# Tuning a minibinder against a clostridial AAA domain-containing protein

Our target is an AAA domain-containing protein from Clostridia.

Target sequence: MKKNLKIAVVGNCAAGKTTLVKGLNERGYLKAYNVPQEHSVVKKLWQRYNPDILIYLQCSLEVAKRRRPTISWGEERLIQQRSKLEDAFLNKDIFIDTDNLSIEEVLEIAIKGIERIDKNDNS

Starting binder sequence: LLDLLARLRRRPYPPGVFSPYNLLNRFEQLLKEGADDEALVARSRRKVRRYARYYASRPGAGEIREFLRQAQEALSSPASLEAVRARYLRRVAQ

Predicted starting complex, target first:
Amino acid sequence: MKKNLKIAVVGNCAAGKTTLVKGLNERGYLKAYNVPQEHSVVKKLWQRYNPDILIYLQCSLEVAKRRRPTISWGEERLIQQRSKLEDAFLNKDIFIDTDNLSIEEVLEIAIKGIERIDKNDNS
Amino acid sequence: LLDLLARLRRRPYPPGVFSPYNLLNRFEQLLKEGADDEALVARSRRKVRRYARYYASRPGAGEIREFLRQAQEALSSPASLEAVRARYLRRVAQ
Repeated sequence: MKKNLKIAVVGNCAAGKTTLVKGLNERGYLKAYNVPQEHSVVKKLWQRYNPDILIYLQCSLEVAKRRRPTISWGEERLIQQRSKLEDAFLNKDIFIDTDNLSIEEVLEIAIKGIERIDKNDNS
Repeated sequence: LLDLLARLRRRPYPPGVFSPYNLLNRFEQLLKEGADDEALVARSRRKVRRYARYYASRPGAGEIREFLRQAQEALSSPASLEAVRARYLRRVAQ
């Protein structure tokens, strides 16, 4: 059963982590988790989950504000979030810039990447 | 190993799954910090194995394969990793 893979999803606020995890769960990846690395004082929080696959989502400040109009912070806080994400970025297996992608497109890119890795690991 | 790392890092690669950027960045960061973290070393060893399987039969990947072979050797024991790390840190200090 391919669906037992542990999948950690990280990224800056509003990058689409929660929505992607929900989509992955609906597709049978029941061990997919949103990891709040962007807010963590623990540099390697994502590693505590011992994921088989680490997915890194990113969006620009402009897109974050469009997705969440109540965002009051600016570029400085986004830089701080990305600093907290640096170790995860170095360890990512799949990177998706979500700026110009629909929810469905992000999900399909993630699934294609997961399947490529899973096939490679079992070949 | 360190000469291969330097050469490979000067090349451009497409982004994406199995991009050499992800491999090289993680390995260099391990040498800078994390070499004494057993869990991170184990994860790095797994990443090296994953990439070695991927690049085993890809045309034009001879230097990447050699890097992966040497990286696997470096990760095979704490002593071999420390020797590589010490040499890396001396180079960076110059």

Every structure and outcome here is computed rather than measured, by comparing predicted interfaces.

## Helices 2 and 3 of the binder

Our first mutant combines R26M in helix 2 with R50E in helix 3, and the calculation strongly disfavors it. In the starting design, R26 rests against the target's N91. R50 forms salt bridges with the target's D93 and D121, hydrogen-bonds to the D52 backbone and lies against I117. The mutant has no reliable placement. Glutamate would plausibly be repelled by those aspartates, though we cannot separate the two edits.

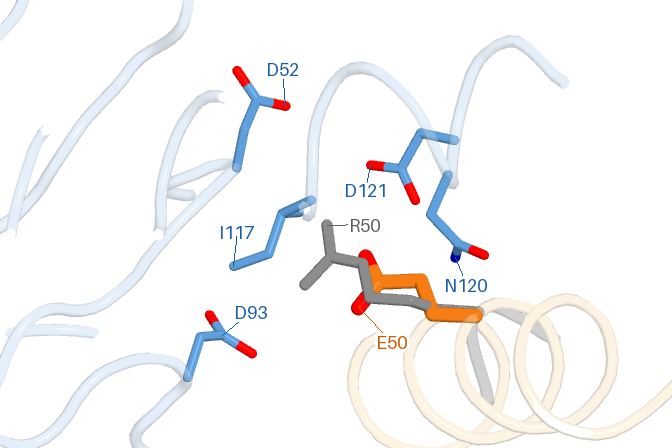
R50E overlaid on the earlier pose, with the old side chain gray, the new one orange, and target residues including D52, D93 and D121 blue. The close-ups each come from a single predicted structure, whose polar contacts are dashed; the text goes by what most predictions agree on, which may be fewer bonds.

Next, Y21D with R26L outperforms the start in silico, and we carry both forward. Position 21 makes no lasting contact either way. Leucine at 26 only grazes the target's L90 and N91, but the binder's nearby Q29 gains hydrogen bonds to D87 and N91. Removing the long arginine may give that neighbor room.

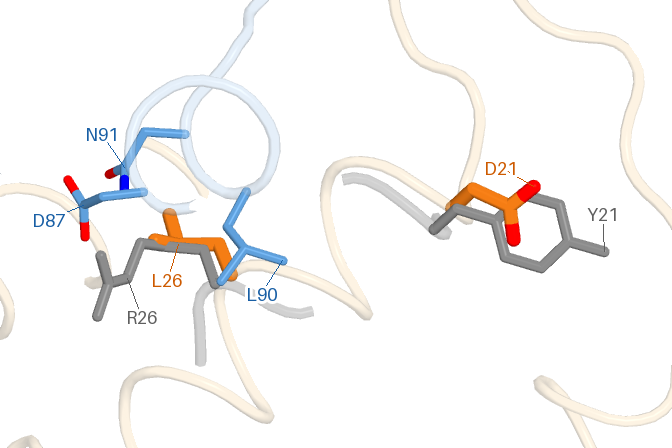
R26L and Y21D, shown with target residues D87, L90 and N91.

Adding Q29Y and L89E raises predicted affinity, making this the best design so far. Glutamine at 29 hydrogen-bonds to the target's D87 and N91. Tyrosine keeps the D87 bond and lies against K44, D87, L90 and N91. Its broad ring is a tempting explanation, since position 89 in helix 5 has no steady contact, but the gain belongs to the pair.

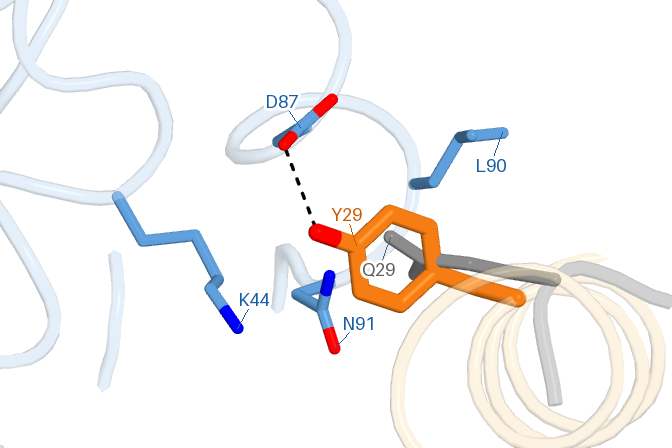
Q29Y among target residues K44, D87, L90 and N91.

Now take N25Y alone, which is expected to hurt badly. Both asparagine and tyrosine touch the target's L90, but the binder's Y29, a helical turn away, loses its packing against D87 and N91. The extra bulk may disturb how helix 2 sits.

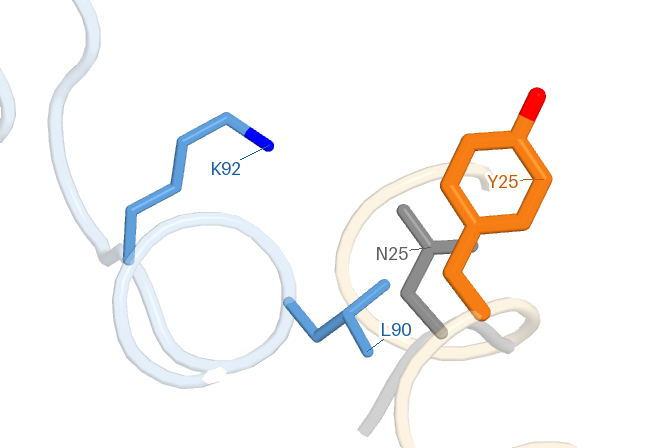
N25Y beside target residues L90 and K92.

## The binder's loops and neighboring helices

With F18L and K47H, predicted affinity is much lower. F18, in the loop before helix 2, lies against the target's R116, I117 and N120. Leucine keeps I117, while the loop picks up contacts with D93, I94 and F95. In helix 3, histidine retains lysine's hydrogen bond to the target's N91 backbone but loses the D93 salt bridge. Either the rearranged loop or the lost charge could be responsible.

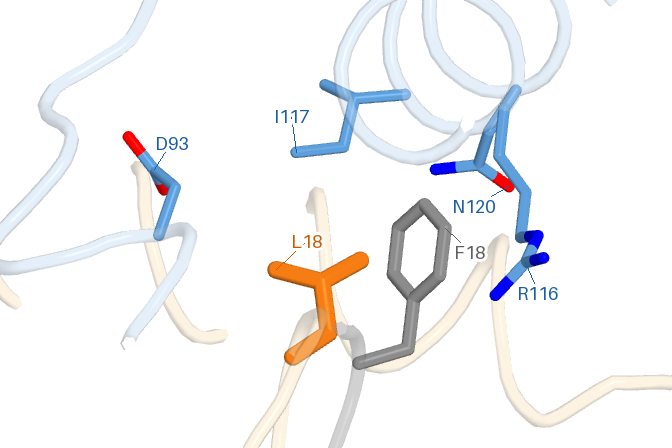
F18L with target residues D93, R116, I117 and N120.

N25L underperforms the best design so far by a wide margin. Leucine might seem a natural partner for the target's L90, yet it makes less contact there than asparagine does, and the binder's K47 loses its salt bridge to D93. Together with the tyrosine result, this suggests that position 25 suits a small polar side chain.

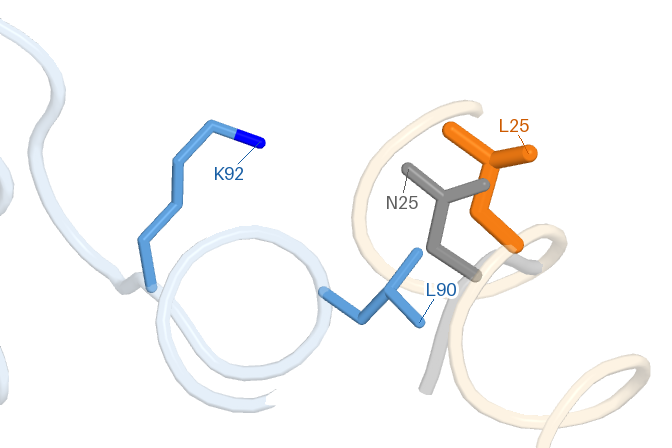
N25L beside target residues L90 and K92.

The pair N22D and R50W is heavily disfavored. Beforehand, N22 hydrogen-bonds to the target's K92 and R50 bridges D93 and D121. Afterward, the binder's position is too uncertain to read contacts. Tryptophan brings bulk without positive charge, which probably suits that acidic patch poorly.

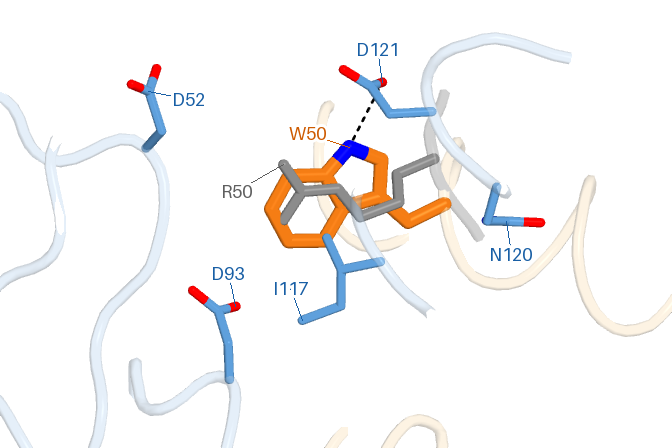
R50W with target residues D52, D93, I117, N120 and D121.

Combining D37Y with R50N also lowers predicted affinity sharply. D37, in the loop between helices 2 and 3, pairs with the target's K44, so both edits remove a charge used in salt bridging. No dependable pose emerges, and we cannot say how the cost divides between them.

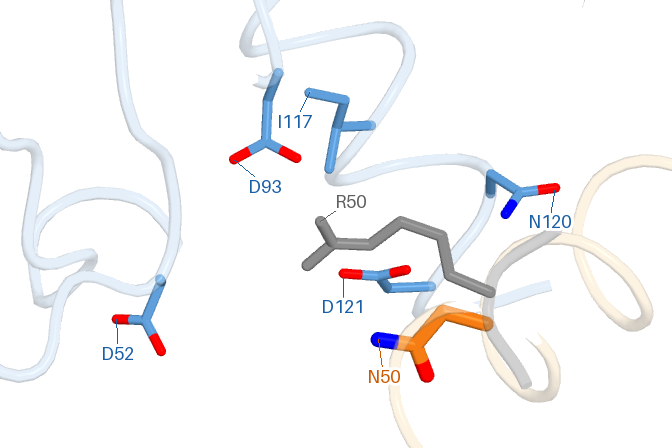
R50N overlaid on the earlier pose, near target residues D52, D93 and D121.

## Around the target's N91 and K92

Here is N22D by itself, and it is expected to hurt. The hydrogen bond to the target's K92 becomes a salt bridge, which sounds attractive. Elsewhere, though, the binder's F18, N25 and Y29 lose packing against R116, L90 and N91, respectively. The new charge pair apparently fails to repay those losses.

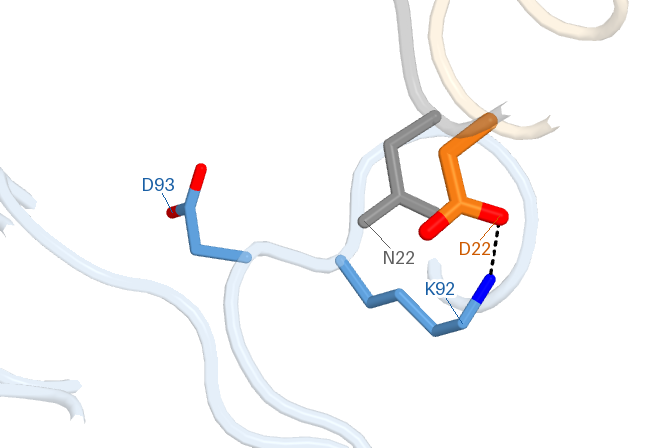
N22D beside target residues K92 and D93.

A mutant carrying N22W and L40T falls far behind in silico. It replaces the asparagine that bonds to the target's K92 and shortens the helix 3 leucine that leans on the target's Q47. With no trustworthy pose for the mutant, contacts cannot tell us which change matters.

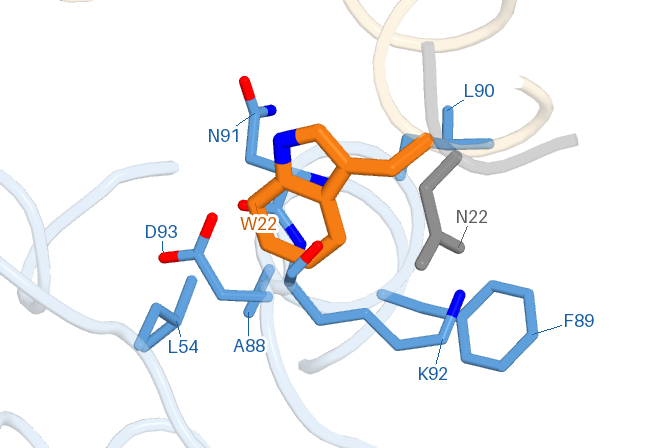
N22W overlaid on the earlier pose, with target residues including L90, N91, K92 and D93.

The calculation strongly disfavors L26W with R43W. Position 26 only brushes the target's L90 and N91 with either side chain. In helix 3, R43 touches the target's W46 and forms a salt bridge with D93. Tryptophan spreads across W46, P51, L54, N91 and D93, but gives up the charge pairing. Charge may matter more here than added surface, although bulk at 26 could also contribute.

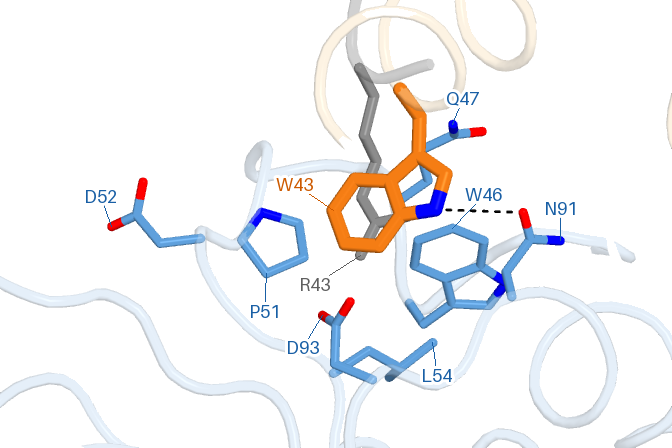
R43W among target residues including W46, P51, L54, N91 and D93.

## The patches at the target's N120 and L90

E33Y with R53I leaves predicted affinity about where it was, so neither is kept. E33, in helix 2, loses its salt bridge to the target's K43. R53, in helix 3, touches the target's N120 and bonds to the backbone of D121 and S123, whereas isoleucine just skims N120 and S123. Those polar contacts seem dispensable in this combination.

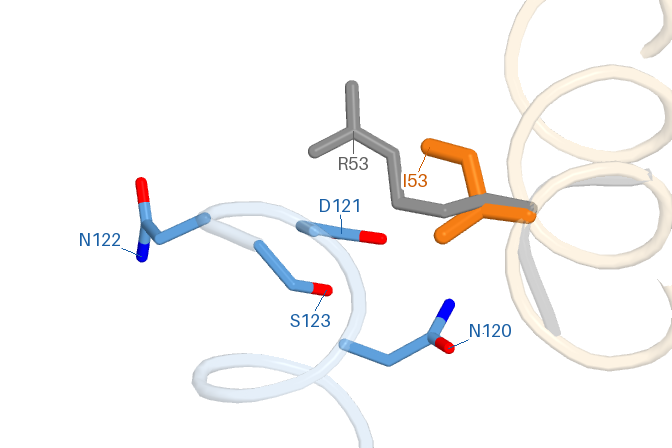
R53I near target residues N120, D121, N122 and S123.

The single edit L26S is favored by the calculation and joins the best design so far. Where leucine hardly reaches the target's L90 and N91, serine sits against N91, and its backbone hydrogen-bonds to the backbone of L90. Since that bond does not use the hydroxyl, the likely benefit is small size, which lets the main chains approach.

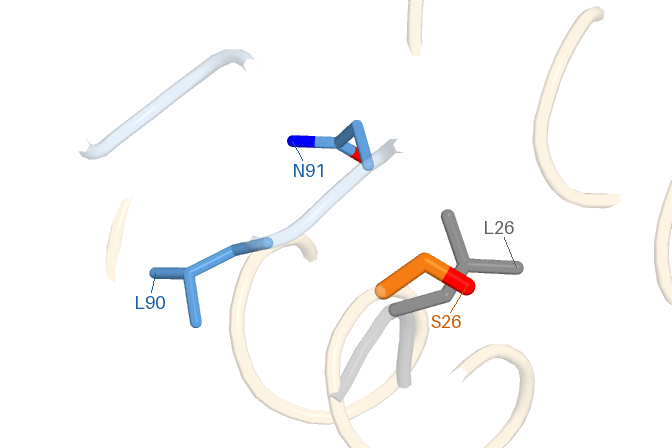
L26S beside target residues L90 and N91.

R53N, on its own, is expected to hurt a great deal. Arginine lies against the target's N120 and bonds to its backbone. Asparagine makes no lasting contact, and the binder's Y54 also loses its packing on N120. This edge may be loosening, though the contacts do not fully explain why isoleucine was tolerated in the earlier pair.

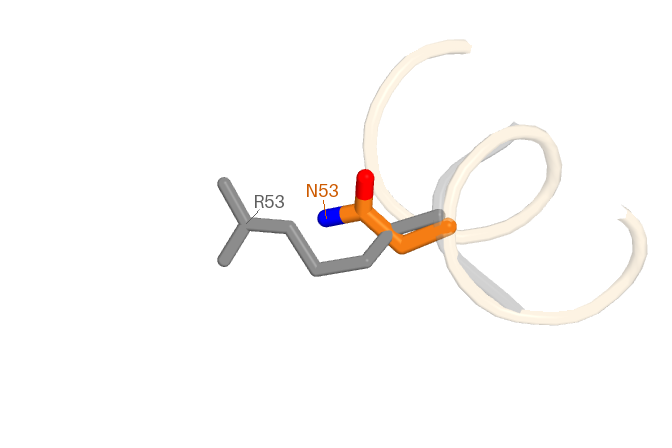
R53N, with the old binder overlaid on the new pose and no target residue close enough to draw.

F18L with V92A makes no appreciable difference in silico, and we leave both behind. Leucine keeps the target's N120 but loses R116 and I117, while the binder's V17 picks up R116, perhaps compensating. Position 92, in helix 5, has no steady contact. This casts suspicion on K47H in the earlier F18L mutant, although the background and loop contacts differ.

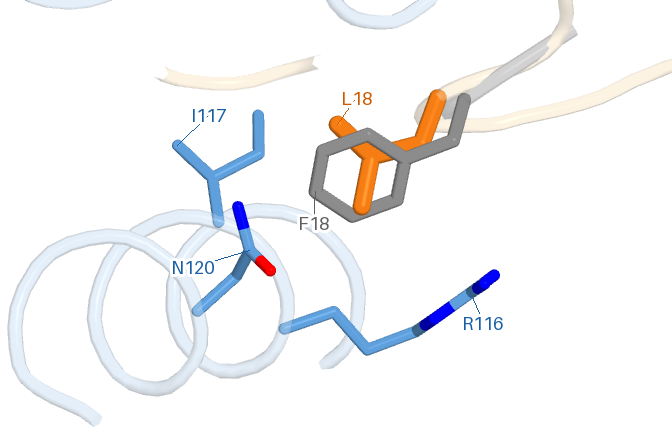
F18L with target residues R116, I117 and N120.

N22W with R53H also comes out level in the calculation and is not carried forward. Tryptophan trades the hydrogen bond to the target's K92 for packing along K92, D93, I94 and F95. Histidine keeps only a faint touch on N120. The edits may each be neutral or may cancel, but the model can evidently accommodate a large ring at 22.

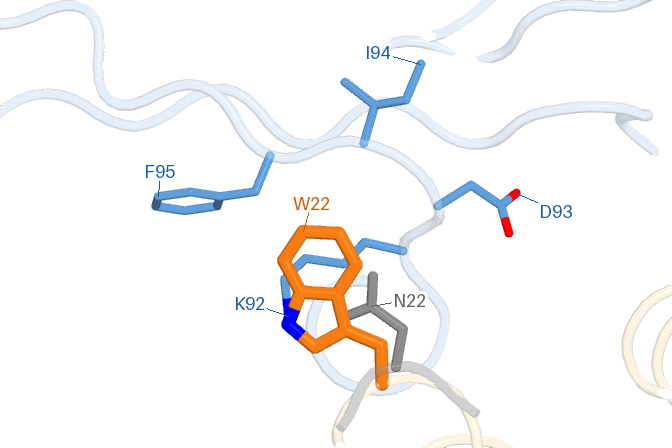
N22W along target residues K92, D93, I94 and F95.

## The target's aspartates

L40I and R50K together give much lower predicted affinity. Both look conservative: one reshapes the side chain touching the target's Q47, and the other keeps the positive charge facing D93 and D121. Yet the binder can no longer be placed reliably. Lysine lacks arginine's flat, branched guanidinium group, which may be needed to engage those aspartates and the D52 backbone at once.

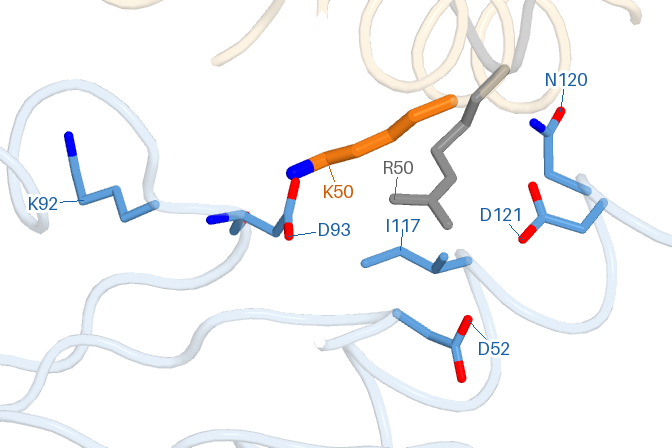
R50K overlaid on the earlier pose, with target residues including D52, D93, I117 and D121.

Swapping residues through K47R and R50K severely underperforms in silico. In the best design so far, K47 bonds to the target's N91 and K92 backbone and shares D93 with R50. The swap preserves overall charge but yields no convincing pose, suggesting that the shape and reach of each charged group matter.

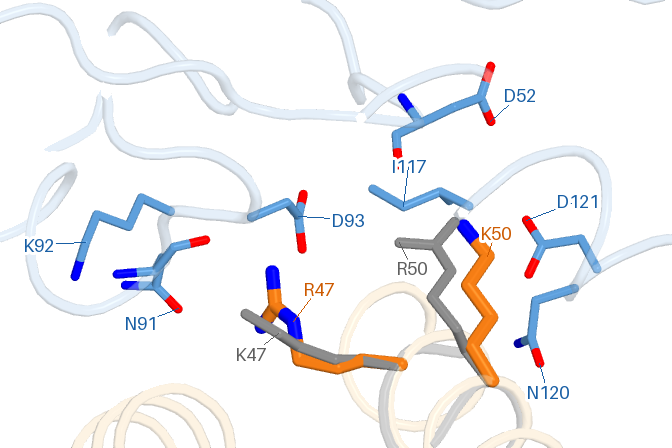
R50K and K47R overlaid on the earlier pose, with target residues including N91, K92, D93 and D121.

Y29Q with R53K is expected neither to help nor to hurt, so we keep neither. Glutamine retains the hydrogen bond to the target's D87 and touches L90, giving up the ring's packing on K44, D87 and N91. Lysine stays against the target's N120 and bonds to the D121 backbone instead of that of N120. In this combination, tyrosine at 29 appears replaceable.

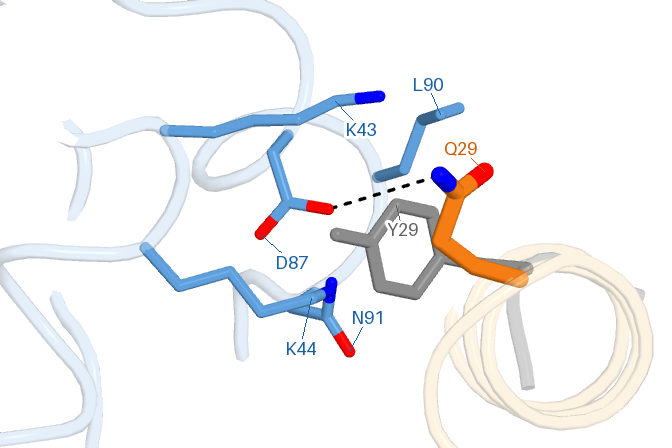
Y29Q among target residues K43, K44, D87, L90 and N91.

## The interface as a whole

The best design overall carries Y21D, R26S (by way of leucine), Q29Y and L89E. It far outperforms the start in silico, and its interface is predicted with confidence.

Final binder sequence: LLDLLARLRRRPYPPGVFSPDNLLNSFEYLLKEGADDEALVARSRRKVRRYARYYASRPGAGEIREFLRQAQEALSSPASLEAVRARYERRVAQ

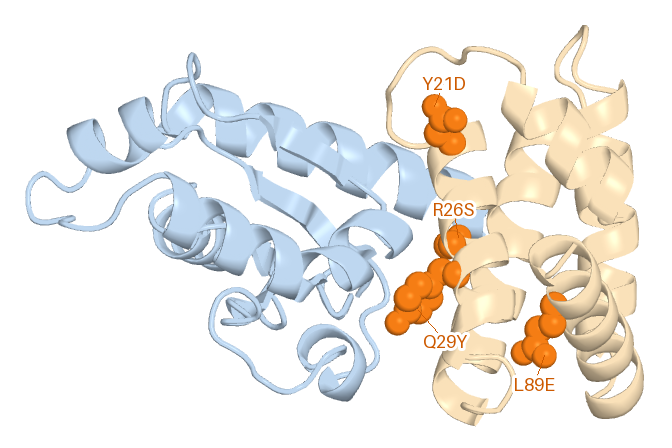
The final complex, with the target pale blue, the binder pale orange, and side chains that differ from the start as orange spheres.

So what does this target want? On helix 3, the predictions favor R43, K47 and R50 converging on the target's D93, with R50 also reaching D121. Every mutant that alters one of them is strongly disfavored, even with charge preserved, though each also carries a second edit.

On helix 2, they favor small side chains facing the target's L90 and N91: asparagine at 25 and serine at 26, the latter being the only gain isolated by a single edit. Position 29 suits a hydrogen-bond donor for D87, with tyrosine retained and glutamine a plausible alternative. At 22, neutral asparagine is preferred to aspartate, despite the target's nearby K92.

Near the target's I117 and N120 there is more latitude. Binder position 18 takes a hydrophobic phenylalanine or, in one pairing, leucine, and R53 can give way to lysine, histidine or isoleucine in the pairs tried. The predictions advise against asparagine at 53, larger hydrophobic residues at 25, and any trade of helix 3's salt bridges for extra bulk.